The target is RNA polymerase sigma-70 factor (Sigma-E family), from Actinomycetes.

Target sequence: MDAEFAAFVAAKQHGLLRYGMLLTGGDPHTAADLTQETFLRLGRRWRHVRDVEHQDAYARRTMTRLWWTRSKRDRREQLRAEPEDRAAKETGPDWESEVWAALQQLPPRQRAVLVLRYYEDCSEKEIAEVLACRPGTVKSQASRGMASLRRLMGVELTDGDVVGRSGDE

Starting binder sequence: PTKEEVKRKVVDTINEAMLKYFAENDPSPKEAEKKFLEIADEALAEGKKLNPDLTEDELFETMIWVYLKFVANFPDR

Computed backbone of the complex, before any changes:
């Protein structure tokens, strides 16, 4: 029993951490804390979780709820920590693709709306309930977020590229 | 075909091609995204042909939808 949960954690820890990085806009400390808390909650309910059809989705939904609850609290308490810490911005440039980097630059509500709508397939009504806002706000934030992503990615998809990107000469 | 049917076909095409790509390669995250965008560009162009009423914004939205699901399911390498 405990060994099965430990194997689940080992198998899913990095994927869930990556999801946390997506939610937090690239805040590794918050993503790690969310990952720990998510697994703690899953462990307390492991007999149920082991039998769900989509364990990964269940874990991601759990993390999303935790994250948004924290985000609301942090915004009310002001940014006590470093609001624009320079230390976290200057690492891992290559593998942070255009799409990934653009998502991380979105305002938190816009990013939350896009993640909930397109990753979790939530309806506008469900998103409004999770984020404690009006459905019209969800719709406008989704529209703005997509427009910002399109702009931040600079352009459209390149047609000229093939396998074996030529930059390796 | 309806917009929704075409979007589903685009998504399936991208997923199938990326699974094949990963079965045959061990790409870095940057390489994988580059391949994803290439595959998506082709699939979206085909989708536009199947239903010309799809707008650029709808096609981009479809690409982002697939991308978000794809990123979270990438093997961490």
């Amino acid at each position: 029993m405990d060994a099965e949960f430990a194997a689940f954690v080992a198998a899913k820890q990095h994927g869930l951490l990556r999801y946390g990085m997506l939610l937090t806009g690239g805040d590794p400390h918050t993503a790690a804390d969310l990952t720990q808390e998510t697994f703690l909650r899953l462990g307390r309910r492991w007999r149920h979780v082991r039998d769900v059809e989509h364990q990964d989705a269940y874990a991601r939904r759990t993390m999303t709820r935790l994250w948004w609850t924290r985000s609301k609290r942090d915004r009310r308490e002001q940014l006590r920590a470093e609001p624009e810490d320079r230390a976290a911005k200057e690492t891992g440039p290559d593998w942070e693709s255009e799409v990934w980097a653009a998502l991380q630059q979105l305002p938190p509500r816009q990013r939350a709306v896009l993640v909930l709508r397109y990753y979790e397939d939530c309806s506008e009504k469900e998103i409004a309930e999770v984020l404690a806002c009006r459905p019209g706000t969800v719709k406008s934030q989704a529209s703005r977020g997509m427009a910002s992503l399109r702009r931040l990615m600079g352009v459209e998809l390149t047609d000229g590229d093939v396998v074996g990107r030529s930059g390796d000469e | 075909p309806t917009k929704e049917e075409v979007k589903r076909k685009v998504v399936d095409t991208i997923n199938e091609a990326m699974l094949k790509y990963f079965a045959e390669n061990d790409p870095s995250p940057k390489e994988a995204e580059k391949k994803f965008l290439e595959i998506a560009d082709e699939a979206l162009a085909e989708g536009k042909k199947l239903n010309p009423d799809l707008t650029e914004d709808e096609l981009f939205e479809t690409m982002i939808w697939v991308y978000l699901k794809f990123v979270a399911n990438f093997p961490d390498r």

Every structure and binding outcome here is a computer prediction, not a measurement.

## Round 1: A72R

Ala72, on the binder's third helix, rests against the target's Tyr119. Is A72R harmful or helpful to the complex?

Helpful, by prediction, and the edit is kept. Arg72 still touches Tyr119 and adds a hydrogen bond to its backbone, despite lying near the target's like-charged Arg60. A polar side chain may suit this spot better than alanine.

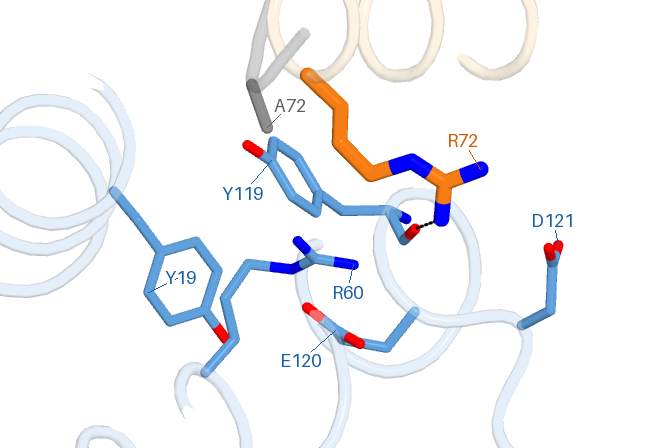
A72R, with the old side chain gray, the new one orange and target residues, including Arg60 and Tyr119, blue. Throughout, dashed lines are the polar contacts of just the one model drawn; the description keeps to bonds found in a majority of the models.

## Round 2: F70M

The binder's Phe70 has no steady contact with the target. Would F70M make the binder better?

Probably, yes, so it carries forward. Met70 reaches the target's Trp95, perhaps because a flexible chain can settle where a rigid ring cannot.

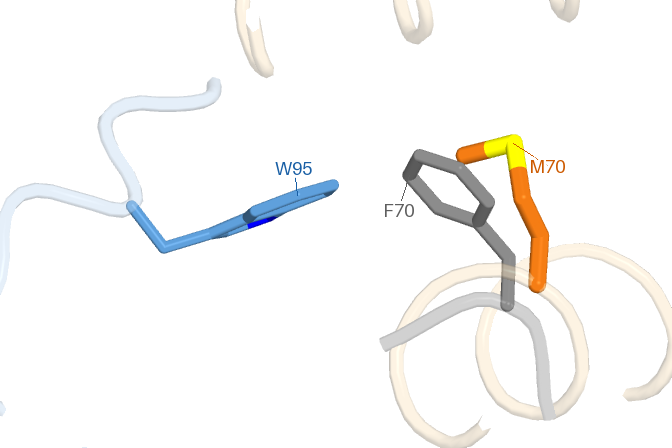
F70M beside the target's Trp95.

## Round 3: I64M

The binder's Ile64 sits against the target's Met146 and Leu149. Where does I64M belong: stronger binder, weaker binder, or no change?

Weaker binder, as modelled, so Ile64 stays. Methionine keeps Met146 but trades Leu149 for the target's Val99. The compact, branched isoleucine seems the better fit.

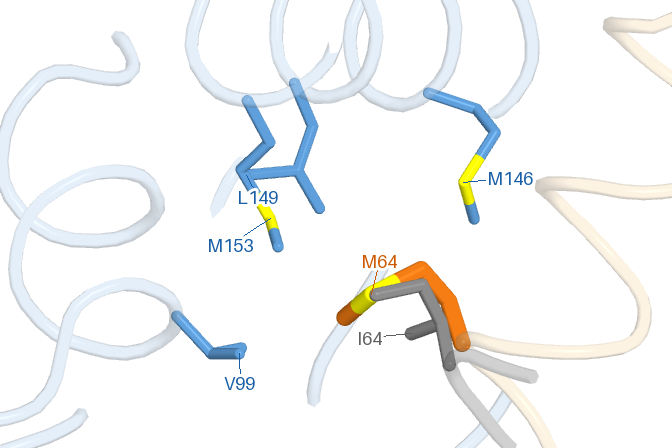
I64M among the target's Val99, Met146 and Leu149.

## Round 4: M63F

The binder's Met63 only grazes the target's Met153. Does M63F bring stronger predicted binding than the best design so far?

Yes, stronger binding is predicted, and the edit stays. Phe63 lies against the target's Val99, where a broad ring plausibly buries more nonpolar surface.

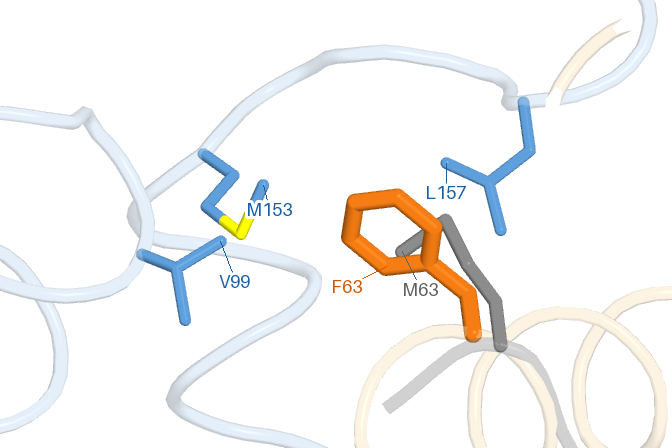
M63F near the target's Val99 and Met153.

## Round 5: D41A

Asp41, on the binder's second helix, makes no lasting target contact. Does D41A harm or help the complex?

It does great harm in the prediction and is dropped. Ala41 has no steady partner either, yet the binder's Glu33, Val71 and Phe74 all lose their packing against the target's Trp95. The effect seems indirect; contacts at position 41 do not explain it.

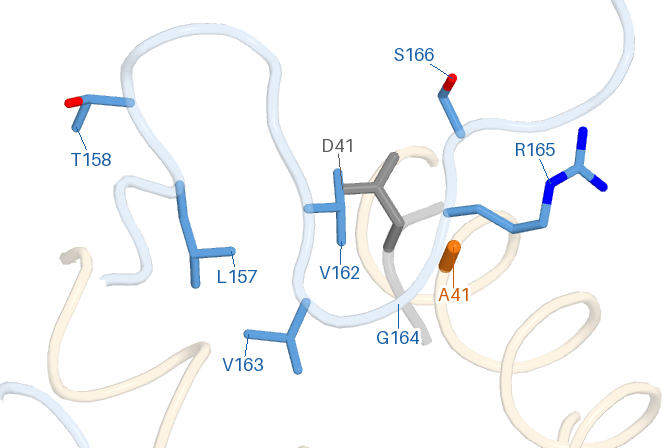
D41A with the target's Leu157, Val162 and Arg165.

## Round 6: V66G+L68M

On the binder's third helix, Val66 has no regular target partner, while Leu68 touches the target's Tyr118 and Tyr119. Would V66G+L68M improve the binder?

Probably, yes, and both edits are kept. Gly66 gains no contact, while Met68 holds both tyrosines and extends to the target's Leu103 and Val115. Fuller packing of this hydrophobic pocket is a likely reason, though neither edit is tested alone.

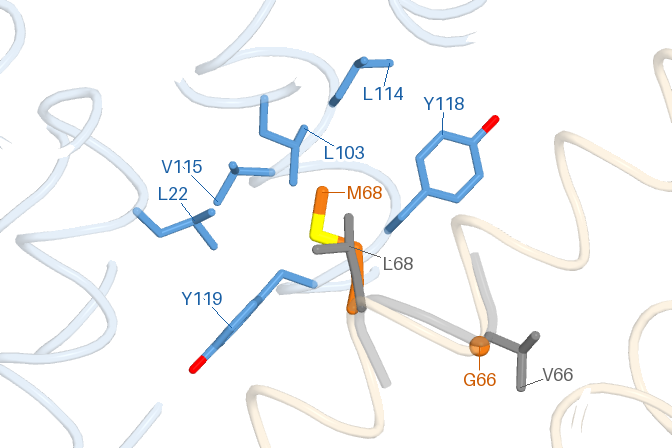
V66G+L68M with the target's Leu103, Val115, Tyr118 and Tyr119.

## Round 7: K30R+E56F+M68Y

The binder's Lys30 forms a salt bridge with the target's Glu96, its Glu56 makes a backbone hydrogen bond to the target's Arg150, and its Met68 occupies that pocket. Does K30R+E56F+M68Y give a stronger binder, a weaker one, or no change?

A stronger binder is predicted, and all three edits carry forward. Arg30 keeps the salt bridge, Phe56 meets the target's Val155, and Tyr68 adds the target's Leu22 and Leu114 to the pocket contacts. The new rings may bury more surface, but their contributions cannot be separated.

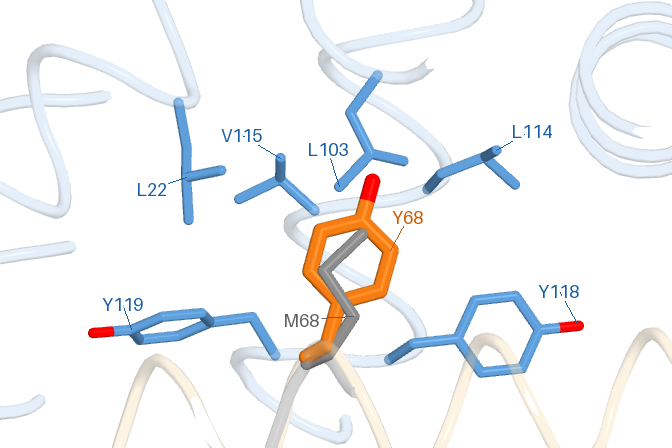
M68Y among the target's Leu22, Leu103, Leu114, Val115, Tyr118 and Tyr119.

## Round 8: Y67I+R72V

The binder's Tyr67 hydrogen-bonds to the target's Ser97 and nestles against Val99, Trp100 and Leu103. Binder Arg72 holds the target's Tyr119 and by now forms a salt bridge with its Asp121. Does Y67I+R72V strengthen predicted binding?

No, predicted binding weakens sharply, and neither edit is kept. No reliable bound arrangement emerges, so there are no new contacts to read. Both edits remove polar bonds, and either could be responsible.

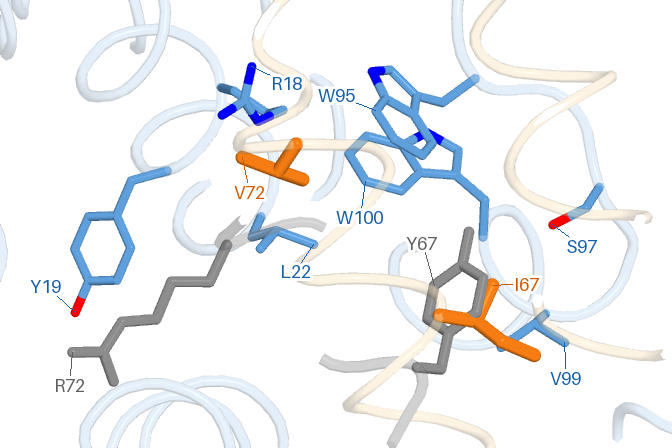
Y67I+R72V laid onto the earlier design's pose, with the target's Ser97, Val99 and Trp100.

## Round 9: Y67A

Now take the binder's Tyr67 alone, with its hydroxyl and its ring against the target's Ser97, Val99, Trp100 and Leu103. Is Y67A harmful or helpful?

Very harmful, by prediction, so Tyr67 stays. The binder can no longer be placed with confidence. Alanine offers neither ring nor hydroxyl, which suggests that this tyrosine is an anchor.

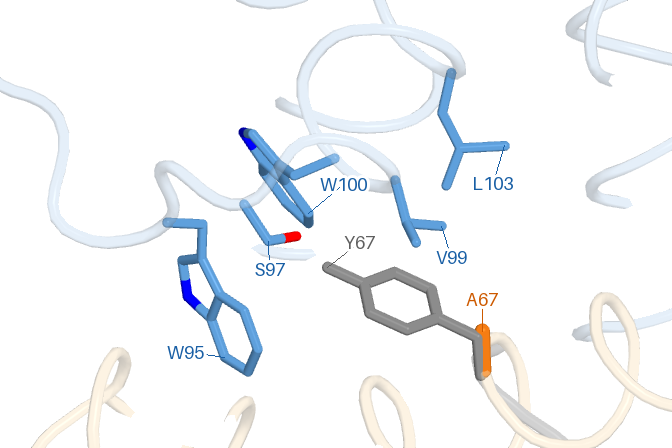
Y67A laid onto the earlier design's pose, with the target's Ser97, Val99, Trp100 and Leu103.

## Round 10: F63Y

The binder's Phe63 leans on the target's Val99. Would F63Y, which adds a hydroxyl, make the binder better?

Probably not; it looks worse and is set aside. Tyr63 still touches Val99, but binder contacts with the target's Val155 and Arg117 disappear elsewhere. A hydroxyl may be costly to bury in nonpolar surroundings.

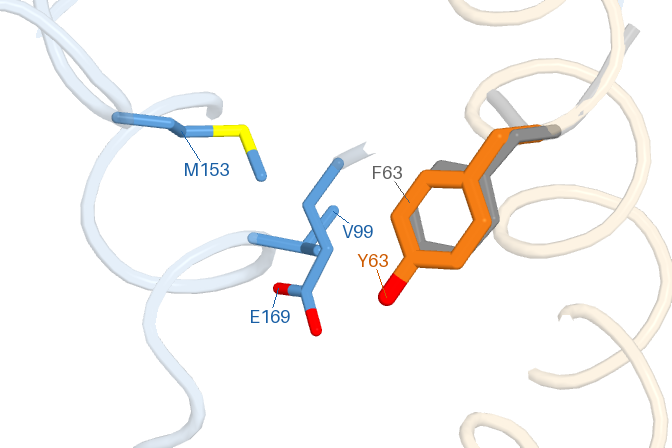
F63Y near the target's Val99 and Met153.

## Round 11: E61P

The binder's Glu61 forms a salt bridge with the target's Arg117, hydrogen-bonds to Tyr118, and touches both Tyr118 and Met146. Which bin takes E61P: stronger, weaker, or no change?

Far weaker, as computed, so Glu61 remains. The variant finds no dependable pose. Proline removes the charge and lacks the backbone hydrogen a helix needs, so it may also distort the third helix.

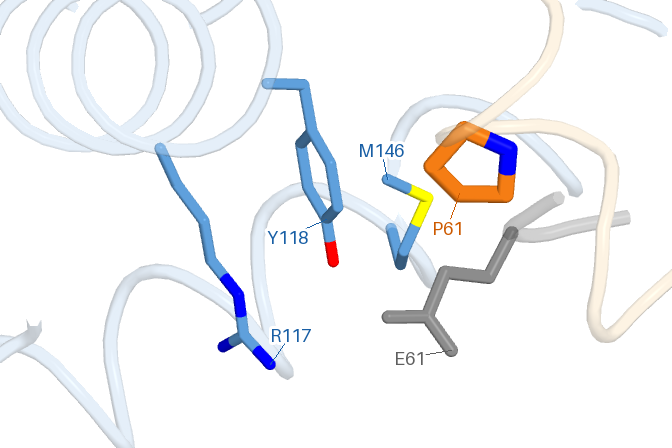
E61P laid onto the earlier design's pose, with the target's Arg117, Tyr118 and Met146.

## Round 12: R30K

Arg30, on the binder's second helix, pairs with the target's Glu96. Does R30K bring stronger predicted binding than the best design so far?

No; predicted binding roughly matches it, and Arg30 stays. Lysine only brushes the target's Asp94 and Glu96. The salt bridge apparently matters little, which points to the other two edits for the gain in round 7.

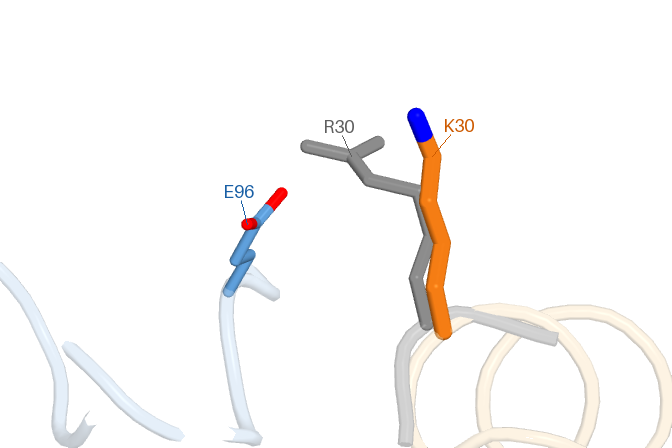
R30K beside the target's Glu96.

## Round 13: Y67V

Return to the binder's Tyr67, which spans the target's Ser97, Val99, Trp100 and Leu103. Does Y67V help or harm the complex?

It harms the modelled complex badly and is dropped. Val67 makes no steady contact, the binder shifts, and its Glu33 loses its hydrogen bonds to Ser97. Being hydrophobic seems insufficient here without tyrosine's reach.

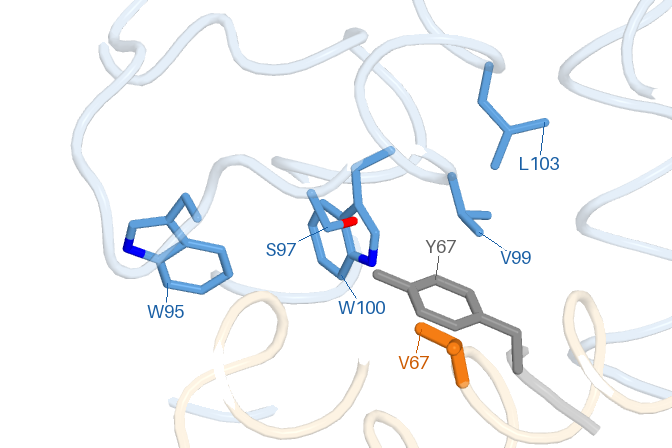
Y67V with the target's Ser97, Val99, Trp100 and Leu103.

## Round 14: R72S

The binder's Arg72 bonds to the target's Asp121 and Tyr119 backbone, close to the target's Arg60. Would R72S improve the binder?

Probably not; it looks unchanged, and Arg72 is retained. Ser72 keeps only the packing against Tyr119. Relief from repulsion by Arg60 may offset the lost bonds.

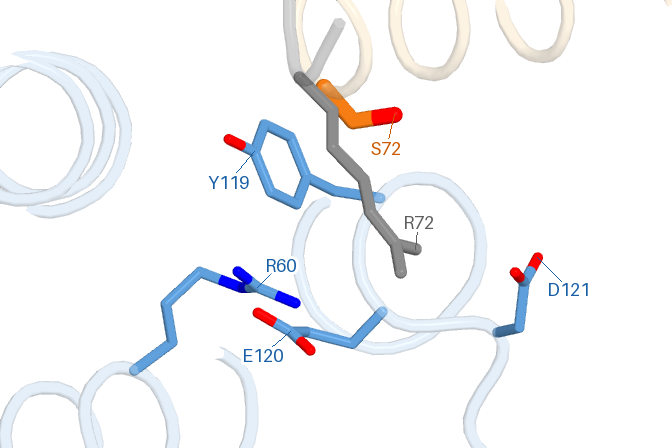
R72S near the target's Arg60, Tyr119 and Asp121.

## Round 15: F60D+E61Q+R72K

The binder's Phe60 covers the target's Met146, Leu149, Arg150, Met153 and Val155, while its Glu61 and Arg72 pair with the target's Arg117 and Asp121. Is F60D+E61Q+R72K a stronger binder, a weaker one, or no different?

Much weaker, by prediction, with no trustworthy pose, and none of the edits is kept. Putting aspartate on a largely hydrophobic patch is a plausible cause, but position 61 also loses its charge, and no edit is isolated.

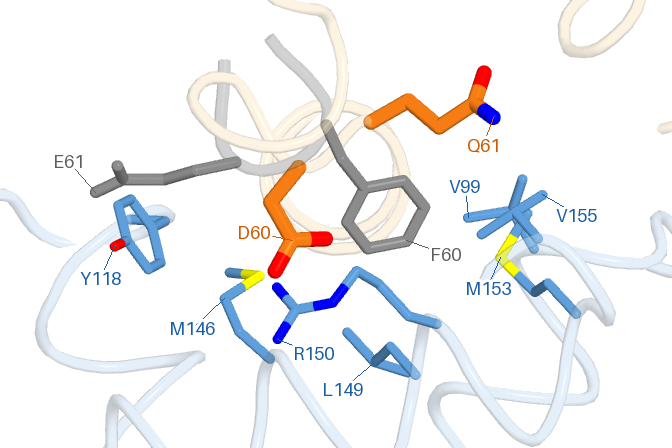
F60D+E61Q laid onto the earlier design's pose, with the target's Tyr118, Met146, Leu149 and Met153.

## Round 16: P29F

Pro29, on the binder's second helix, touches the target's Asp94 and Trp95. Does P29F bring stronger predicted binding?

No, predicted binding weakens, and Pro29 stays. Phe29 keeps Asp94 but swaps Trp95 for the target's Trp100, and the binder's Glu33 loses its hold on the target's Trp95 and Ser97 backbone. The bulky ring may disturb the fit along this loop, outweighing contacts gained elsewhere.

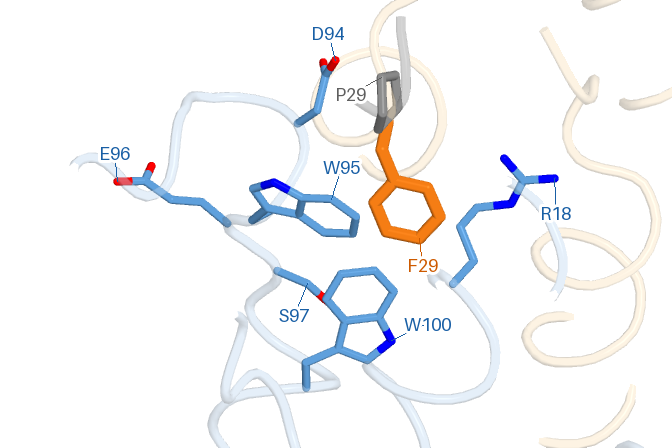
P29F with the target's Asp94, Trp95, Ser97 and Trp100.

## Round 17: V71E

The binder's Val71 tucks against the target's Arg18, Trp95 and Trp100, with a backbone hydrogen bond to Arg18. Is V71E harmful or helpful?

Severely harmful, as modelled, so Val71 stays. No convincing complex is predicted. Burying a charge beside two tryptophans probably costs more than pairing with Arg18 could repay.

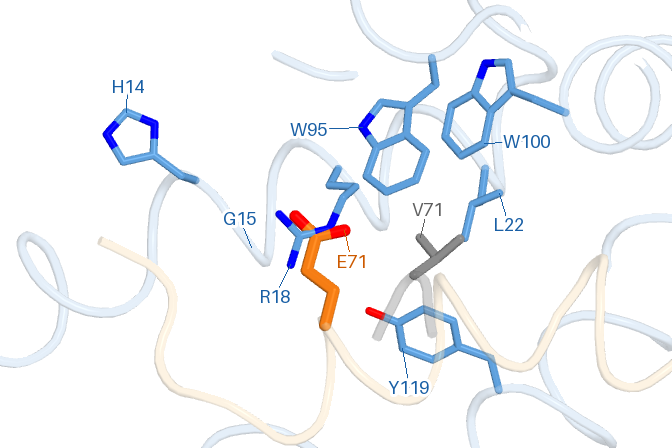
V71E laid onto the earlier design's pose, with the target's Arg18, Trp95 and Trp100.

## What does this target want?

The best design overall comes from round 7 and carries K30R+E56F+M63F+V66G+L68Y+F70M+A72R. It is predicted to bind far better than the start, with a confidently modelled interface.

Final sequence: PTKEEVKRKVVDTINEAMLKYFAENDPSPREAEKKFLEIADEALAEGKKLNPDLTFDELFETFIWGYYKMVRNFPDR

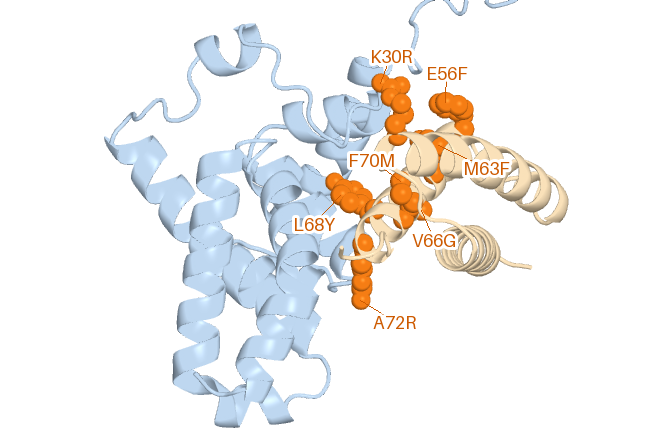
The whole final complex, with the target pale blue, the binder pale orange and side chains that differ from the start as orange spheres.

The predictions favor a hydrophobic, aromatic face on the binder's third helix. Tyr67 has the clearest support, joining a hydrogen bond to the target's Ser97 with broad nonpolar packing. Around it, they prefer phenylalanine at binder position 63, isoleucine at 64, methionine at 70 and valine at 71. Large rings also appear to suit position 60, on the target's Met146 patch, and position 68, in the pocket by the target's Tyr118 and Tyr119, though that evidence comes from combined edits.

Polar contacts border this face in the model, with the binder's Glu33 meeting the target's Ser97 and its Glu61 meeting the target's Arg117. Binder positions 30 and 72 are more forgiving, accepting lysine and serine respectively.

The predictions argue against shrinking the binder's Tyr67, adding a hydroxyl at 63 or a negative charge at 71, and placing proline at 61 or a bulky ring at 29. They also favor keeping its Asp41, which shows that a residue can matter without steadily touching the target.